Biochemist: The target is the copper chaperone PCu(A)C from Deinococcus maricopensis: MLAGAAAPAAPVLVSGAFVQATAPGVPDASVYLTLRNKGARALVLTGGSTAAARSVVPMQQMNMSGMTMMHDMTSVTVPAGATVVFRPGGDHLMLKGVRAPLKAGASVNVTLHFKGYAPLKVTLPVKRL

The starting nanobody, numbered sequentially along its chain, is: QVQLVESGGGLVQAGGSLRLSCTASGYDGPFSIMAWYRQAPGKERELVAAIASRGRTNYADSVKGRFTISRDNTKNTVSLQMDSLKPEDTAVYYCNAPRFPGWRGRPTQFWGQGTQVTVSS

Co-folded model of the target and the binder:
């Protein structure tokens, strides 16, 4: 029987991370970053949390017969040794329900949740695109 | 086991309105995207409108300003309000929802059997 041990750190490198400044009246903000899985097993990012918003969810871009749609995903899988890039105009994470406008020059702290691993804290500069 | 069932089609005079409805069953939680397609006789099936679970929408140019897609995630229902109907809107309308197997996996497409909309002049 395994006793409750602290979850291990996710073997992931996060780079290029920032959050887009919010537009007036828009309650959501896009988060862009790169995830590199340094481990031997797939990583499953299930989302995250932040004091700045109600939730953090993955968004995937798809094309439906020439129509571009962004849609919520329950998770992001990063295969062993692979890199997943979240970039403007493509896949990204979304802060849903920001509690106050995000202004360029500020910072937002986000915790990323990887299934089976300890939460990963990331500081996101707020940028205007 | 996933089933999409359309309703609300029929015959209507040009300039009139119809509201289509589609209910999904056999799937846990809301589809991330639901859509309406249509196919007129002798033509290829075309995307009419799509809506994401968060409410973002997109429309074919030919229906912008006249059709409104909406959804109720608690009932797994997508609707298409069709106003200012034209004879060119005559088609079988199909409900569609993709099921994603995971990040960047190729989705499985689910389709209803279709509902006829006929717009007479």
């Amino acid at each position: 029987m395994l006793a409750g041990a602290a979850a291990p750190a996710a073997p992931v490198l996060v780079s290029g991370a920032f959050v887009q400044a919010t537009a007036p009246g828009v309650p959501d903000a896009s988060v862009y970053l790169t995830l590199r899985n340094k481990g031997a097993r797939a990583l499953v990012l299930t989302g995250g949390s932040t004091a700045a918003a109600r939730s953090v969810v993955p968004m995937q871009q798809m094309n439906m017969s020439g129509m571009t749609m962004m849609h919520d995903m329950t998770s992001v899988t990063v295969p062993a040794g692979a890199t997943v890039v979240f970039r403007p105009g493509g896949d990204h994470l979304m802060l849903k329900g920001v509690r106050a406008p995000l202004k360029a020059g500020a910072s937002v702290n986000v915790t990323l949740h990887f299934k089976g691993y300890a939460p990963l804290k990331v500081t996101l500069p707020v940028k205007r695109l | 086991q996933v089933q999409l069932v359309e309703s609300g089609g029929g015959l209507v005079q040009a300039g009139g309105s119809l509201r289509l409805s589609c209910t999904a069953s056999g799937y846990d939680g809301p589809f991330s995207i639901m859509a309406w397609y249509r196919q007129a006789p002798g033509k290829e099936r075309e995307l009419v409108a799509a809506i994401a679970s968060r409410g973002r929408t997109n429309y074919a140019d030919s229906v912008k300003g006249r059709f409104t897609i909406s959804r109720d995630n608690t009932k797994n229902t997508v609707s298409l309000q069709m106003d200012s109907l034209k004879p060119e809107d005559t088609a079988v309308y199909y409900c569609n929802a993709p099921r994603f197997p995971g990040w960047r996996g190729r989705p499985t497409q689910f389709w209803g059997q279709g509902t006829q909309v006929t717009v007479s002049s």

Structural biologist: The structures and outcomes that follow are a model's predictions, plausible but not verified by measurement.

Biochemist: What happens with F100→I + R104→N in the binder's CDR3?

Structural biologist: F100 rests against target M62, H71 and M73, while R104 forms a salt bridge with target D91. The variant ranks far worse and cannot be placed reliably. Losing the aromatic ring, the charge or both could be responsible, so the starting design remains the current lead.

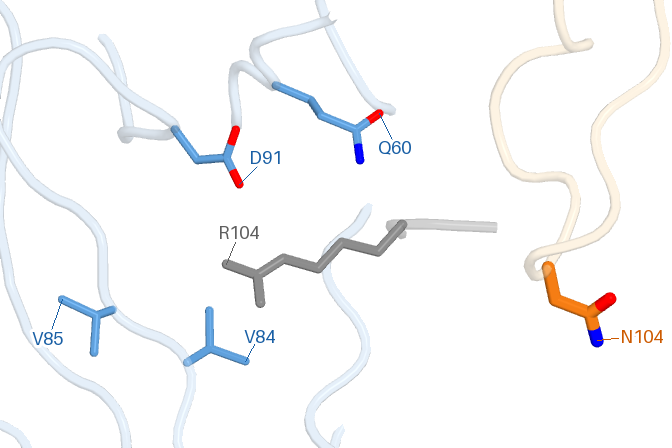
R104→N laid onto the earlier pose near target Q60, V84 and D91, with the old side chain gray, the new one orange and target residues blue. In every panel, a dashed line is a polar contact in that particular model; the discussion ignores those that don't recur across predictions.

Biochemist: And S32→N, in CDR1?

Structural biologist: S32 lies against target H71 and hydrogen-bonds to it. Predicted binding is weaker, and the edit is dropped. The modelled pose is uncertain, but the longer amide may fit poorly where the small hydroxyl sits in this design.

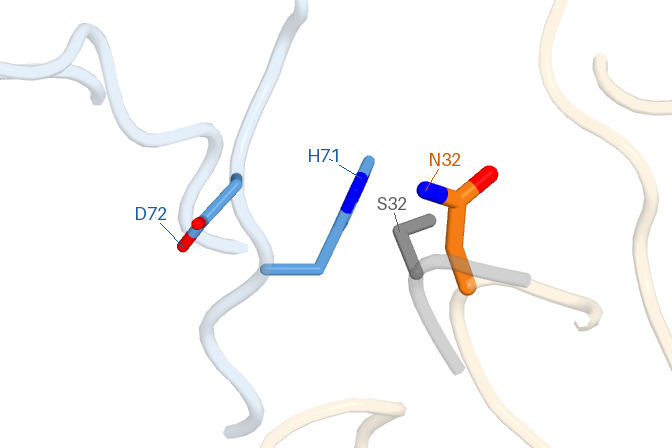
S32→N beside target H71 and D72.

Biochemist: What about Y59→I + F100→W?

Structural biologist: Y59 in CDR2 only grazes target M67, and F100 lies on M62, H71 and M73. This pair ranks worse and is set aside. There is no dependable pose to inspect. Tryptophan may be too bulky for that patch, though the Y59 edit could also contribute.

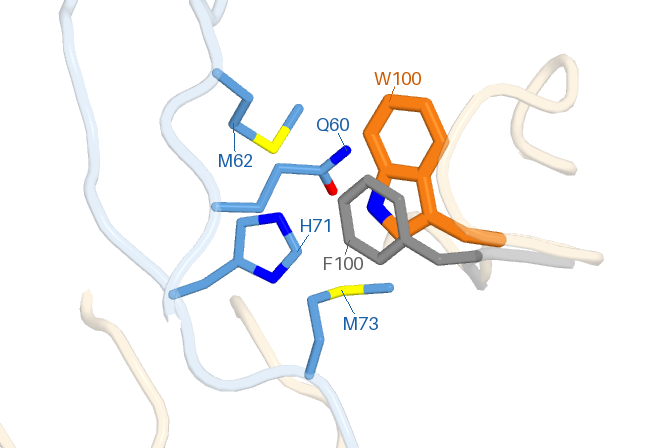
F100→W laid onto the earlier pose, with target Q60, M62, H71 and M73.

Biochemist: How does N58→D fare in CDR2?

Structural biologist: N58 touches target M67 and hydrogen-bonds to the backbone of T68. The variant is predicted to bind far more weakly, so asparagine stays. Its placement is unresolved, but aspartate has nearly the same shape, which points to chemistry: it cannot donate a side-chain hydrogen bond, and it puts a charge beside a methionine.

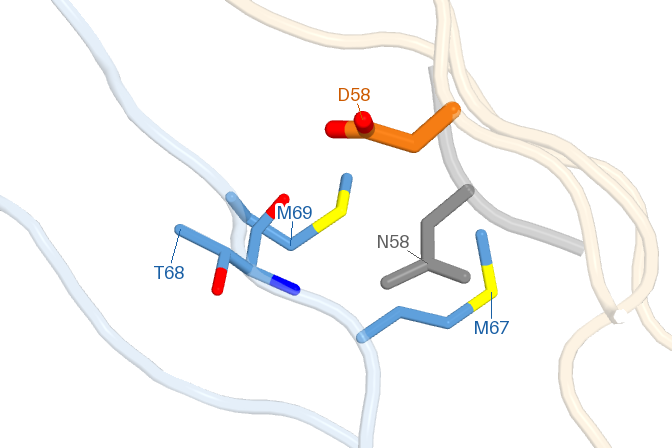
N58→D with target M67, T68 and M69.

Biochemist: Next is S32→D + R56→S.

Structural biologist: S32 has its hydrogen bond to target H71, and R56 in CDR2 just brushes M69. The ranking is about the same, and neither edit is kept. D32 preserves the H71 bond, S56 still only brushes M69, and the backbone of binder R104 gains a hydrogen bond to target Q60. The main contacts survive, which probably explains the tie.

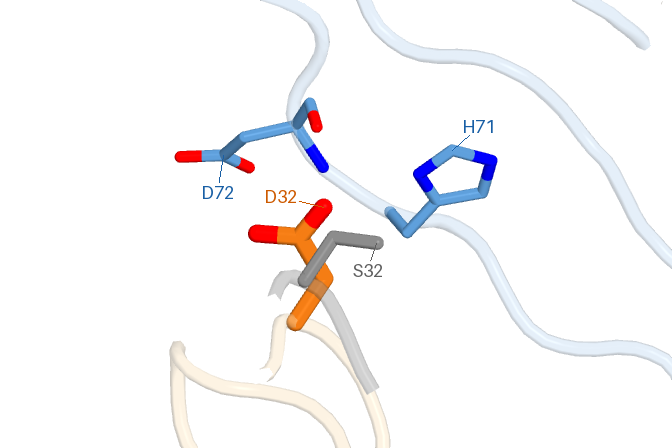
S32→D beside target H71 and D72.

Biochemist: What does S53→E do?

Structural biologist: S53, in CDR2, makes glancing contact with target D72. Predicted binding weakens, so serine is retained. Repulsion between glutamate and D72 is a reasonable guess, although the model settles on no clear arrangement.

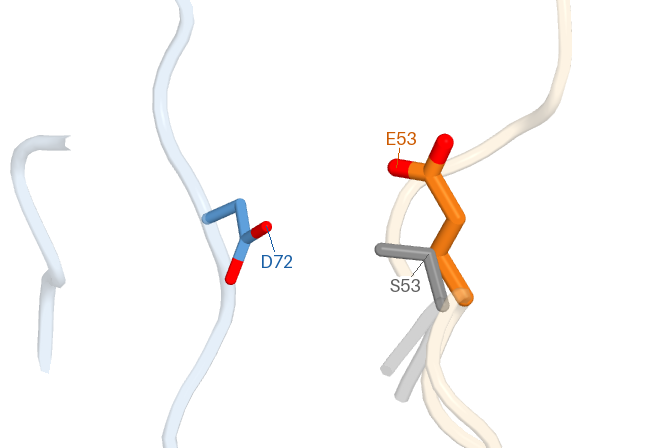
S53→E near target D72.

Biochemist: And P98→L, in CDR3?

Structural biologist: P98 has no lasting contact with the target. The variant is predicted to bind more tightly and becomes the current lead. L98 reaches target M62 and M64, and burying leucine against these flexible, nonpolar side chains is the likely gain. The interface also shifts: binder R56 forms a salt bridge with target D28, S32 loses its hydrogen bond to H71, and W103 loses contact with M59 and Q60.

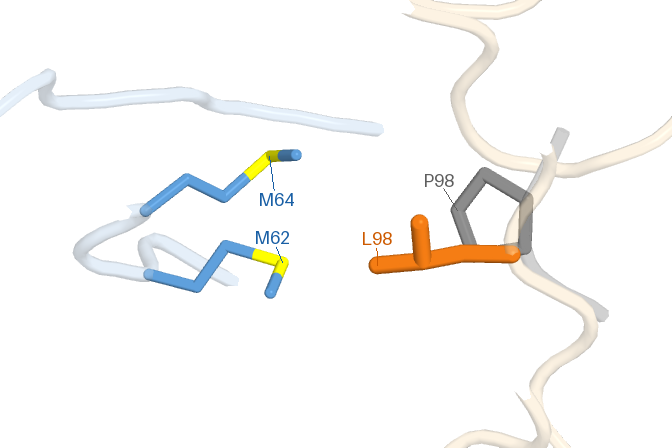
P98→L with target M62 and M64.

Biochemist: On that background, what comes of S32→N + R56→Y?

Structural biologist: S32 now only skims target H71, while R56 pairs with D28 and leans on M70. The combination ranks better, and both edits join the current lead. Y56 lies against M69 and M70, while N32 lightly touches H71, D72 and M73. An aromatic ring on methionines plausibly outweighs the lost salt bridge, but this step does not separate the edits. S32→N may be easier to accept now that serine has no hydrogen bond to lose.

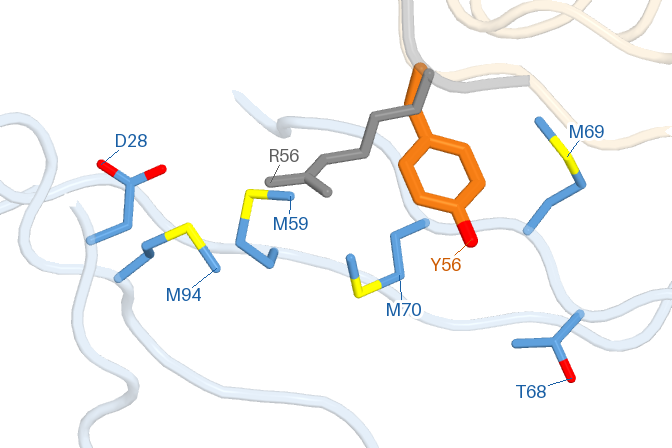
R56→Y with target D28, M59, M69 and M70.

Biochemist: What about I33→P, in CDR1?

Structural biologist: I33 nestles among target M62, M64, M69 and H71. Proline ranks far worse and is discarded. No trustworthy pose emerges, but proline probably fills this nonpolar site poorly and may distort the backbone.

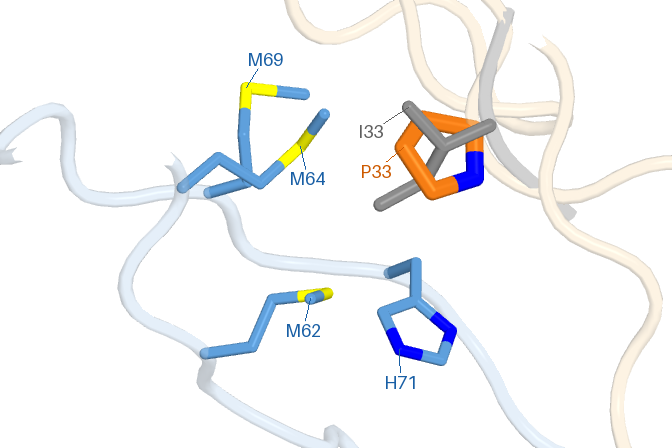
I33→P laid onto the earlier pose, among target M62, M64, M69 and H71.

Biochemist: How about A50→L?

Structural biologist: A50, in CDR2, sits against target M64 and M69. Predicted binding is weaker, so alanine stays. L50 touches M67 and M69, while binder I33 loses M62 and M64, and W103 trades F86 for V84. N32 settles against H71 and Y56 bonds to the T68 backbone, but these gains apparently fall short. Leucine seems to crowd the site and pry I33 from its partners.

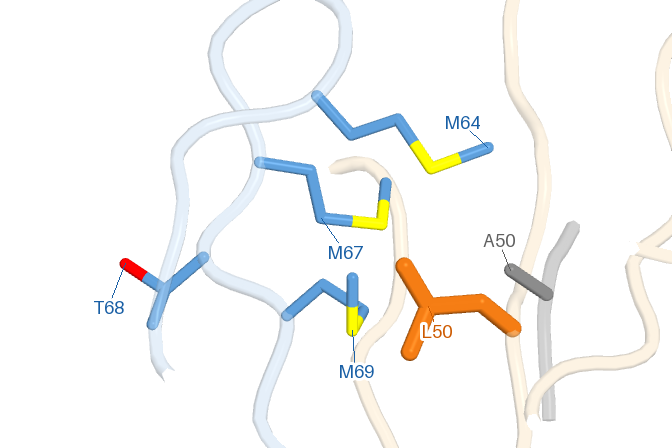
A50→L with target M64, M67 and M69.

Biochemist: And I33→T?

Structural biologist: In the current lead, I33 still contacts target M62, M64, M69 and H71. This variant is predicted to bind far more weakly and is not kept. Its pose is uncertain too. Threonine is branched like isoleucine but smaller and polar, so both substitutions here suggest a need for nonpolar bulk.

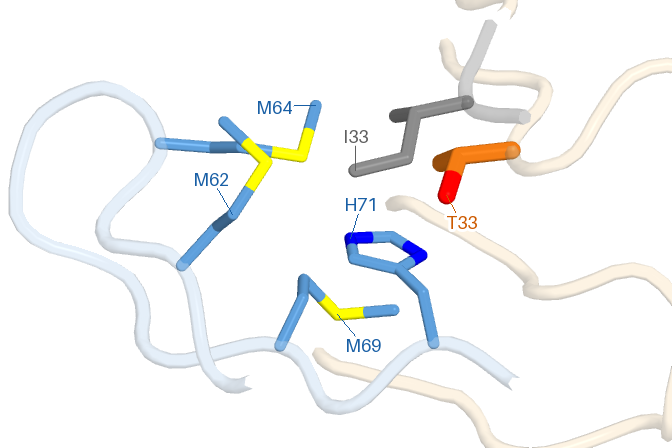
I33→T among target M62, M64, M69 and H71.

Biochemist: What happens with R54→S + F100→P?

Structural biologist: R54 in CDR2 forms a salt bridge with target D72 but lies near the like-charged K96. F100 covers M62 and H71. The pair ranks far worse, leaving the current lead unchanged. The model cannot position it with confidence. Proline removes the ring and constrains CDR3, a plausible cause, though R54 loses its salt bridge at the same time.

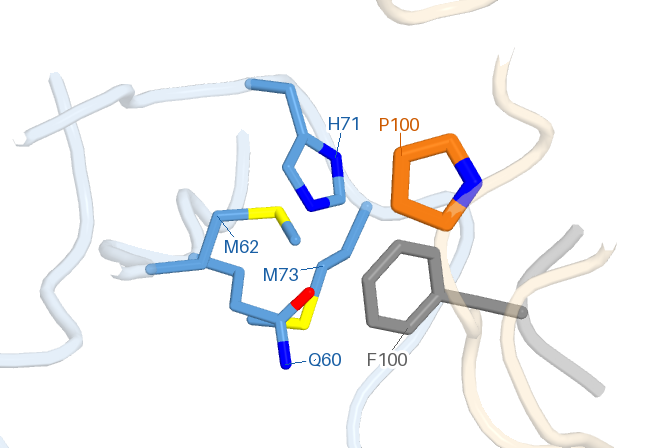
F100→P with target Q60, M62, H71 and M73.

Biochemist: Then G102→Y, in CDR3?

Structural biologist: G102 has only a faint contact with target M73. Predicted binding is weaker, and glycine remains. Y102 reaches T74, but its neighbor W103 comes away from M73 and V76. Binder Y56 also swaps M69 for M59, and N32 moves against H71. Glycine probably gives the loop the room or flexibility to seat W103.

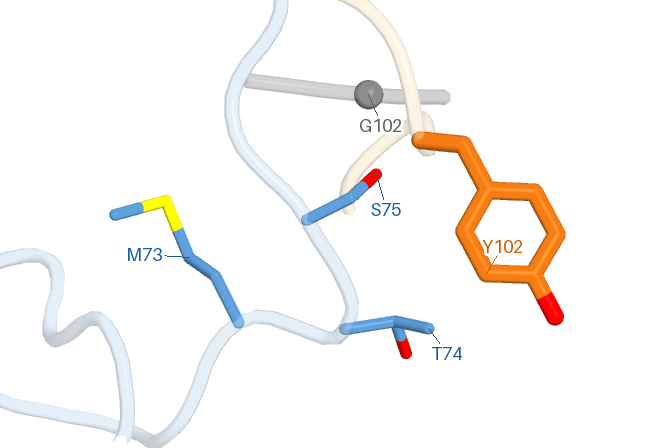
G102→Y beside target M73, T74 and S75.

Biochemist: What is the result of Y56→W + W103→L?

Structural biologist: Y56 rests on target M69 and M70. W103, in CDR3, spans a broad site made of P58, M59, Q60, M73, V76, T77, F86 and D91. The variant ranks far worse and is dropped. W56 still finds methionines, M59, M70 and M94, whereas L103 merely grazes Q60, M73 and S75. That suggests leucine cannot replace the large indole ring, although neither edit is tested alone.

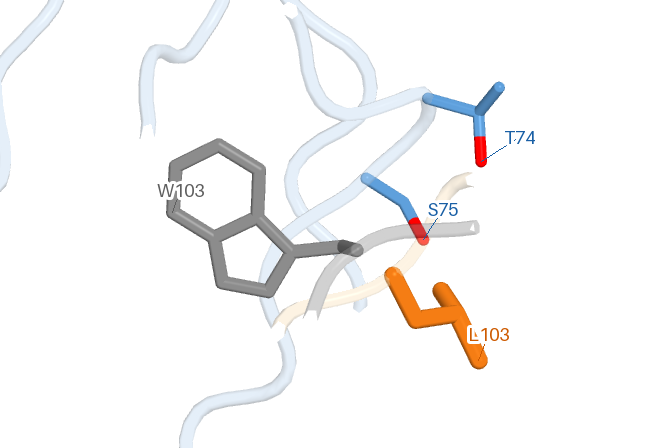
W103→L near target T74 and S75, with the old binder laid onto the new pose.

Biochemist: And the charge reversal R104→E?

Structural biologist: R104 has its salt bridge to target D91 and hydrogen-bonds to the backbone of Q61. It also lies against Q60 and bonds to it through its own backbone. Predicted binding is essentially unchanged, so the current lead keeps arginine. E104 touches P79 instead, and the backbone of W103 takes over the bond to Q60. The salt bridge looks dispensable here, which casts suspicion on F100→I in the first step without proving it responsible.

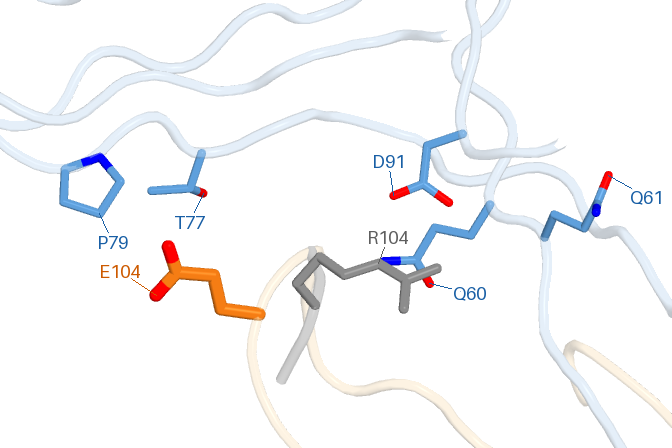
R104→E with target Q60, Q61, P79 and D91.

Biochemist: What does R106→K do?

Structural biologist: R106, in CDR3, makes no steady contact with the target. The variant ranks better and takes over as the current lead. K106 has no regular partner on the target either, so the contacts do not explain the gain.

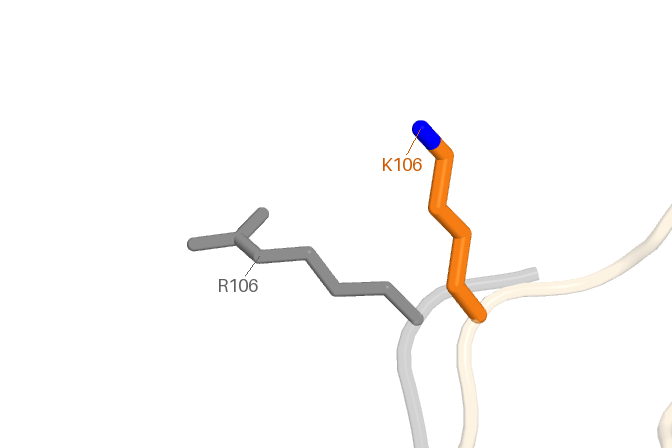
R106→K, with no target residue close enough to be drawn.

Biochemist: And R54→D + T108→D?

Structural biologist: R54 pairs with target D72 while sitting close to K96, and T108 in CDR3 has no consistent target contact. Predicted binding is stronger, and both edits are carried forward. D54 forms a salt bridge with K96, while D108 stays clear of the target. Turning repulsion from K96 into attraction is the likeliest reason, though a contribution from D108 cannot be excluded.

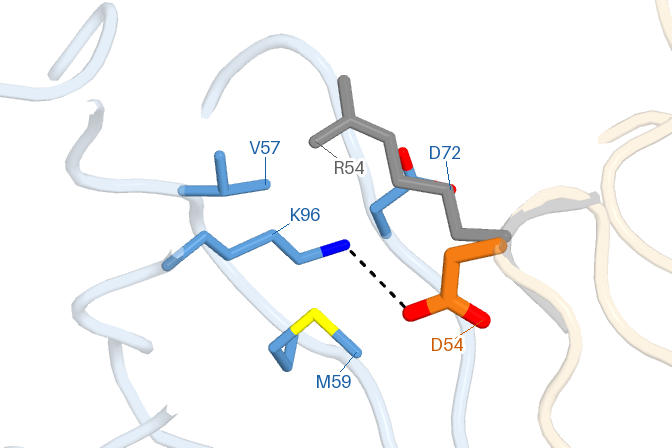
R54→D with target V57, M59, D72 and K96.

Biochemist: Which design is best overall?

Structural biologist: That last one, which carries S32→N + R54→D + R56→Y + P98→L + R106→K + T108→D. It ranks far better than the start, and its interface is modelled with confidence. Its sequence is: QVQLVESGGGLVQAGGSLRLSCTASGYDGPFNIMAWYRQAPGKERELVAAIASDGYTNYADSVKGRFTISRDNTKNTVSLQMDSLKPEDTAVYYCNALRFPGWRGKPDQFWGQGTQVTVSS

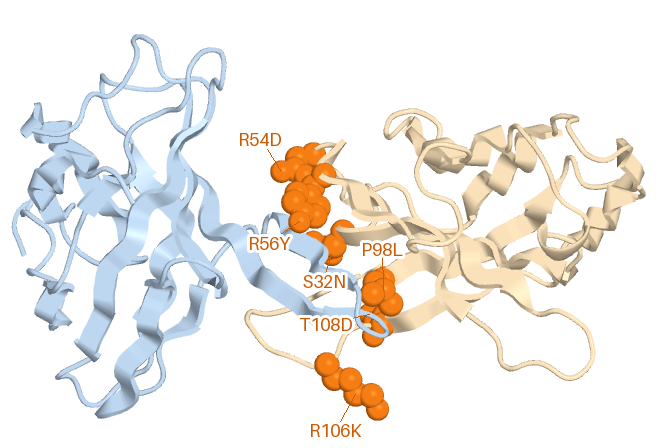
The final complex, with the target pale blue, the binder pale orange and the side chains that differ from the start as orange spheres.

Biochemist: So what does this target want from a binder?

Structural biologist: The predictions favor nonpolar cover for its methionine-rich strands. Binder I33 and L98 meet target M62 and M64, framework L47 lies against M64 and M67, and Y56 covers M69 and M70. In CDR3, F100 rests on M62, H71 and M73, and W103 fills the broad site around M59, V76 and F86. Every variant replacing either of those rings ranks worse, though always with a second edit present.

Around that core, the predictions favor matched polar groups: a neutral amide at binder position 58 for the T68 backbone, serine at 53 for D72 and, probably, an acid at 54 for K96. Positions 32 and 104 appear more forgiving, depending on their surroundings. The changes to avoid are proline or a small polar residue at 33, acids at 53 or 58, and bulk at 50 or 102, where small residues seem to let I33 and W103 sit against the target.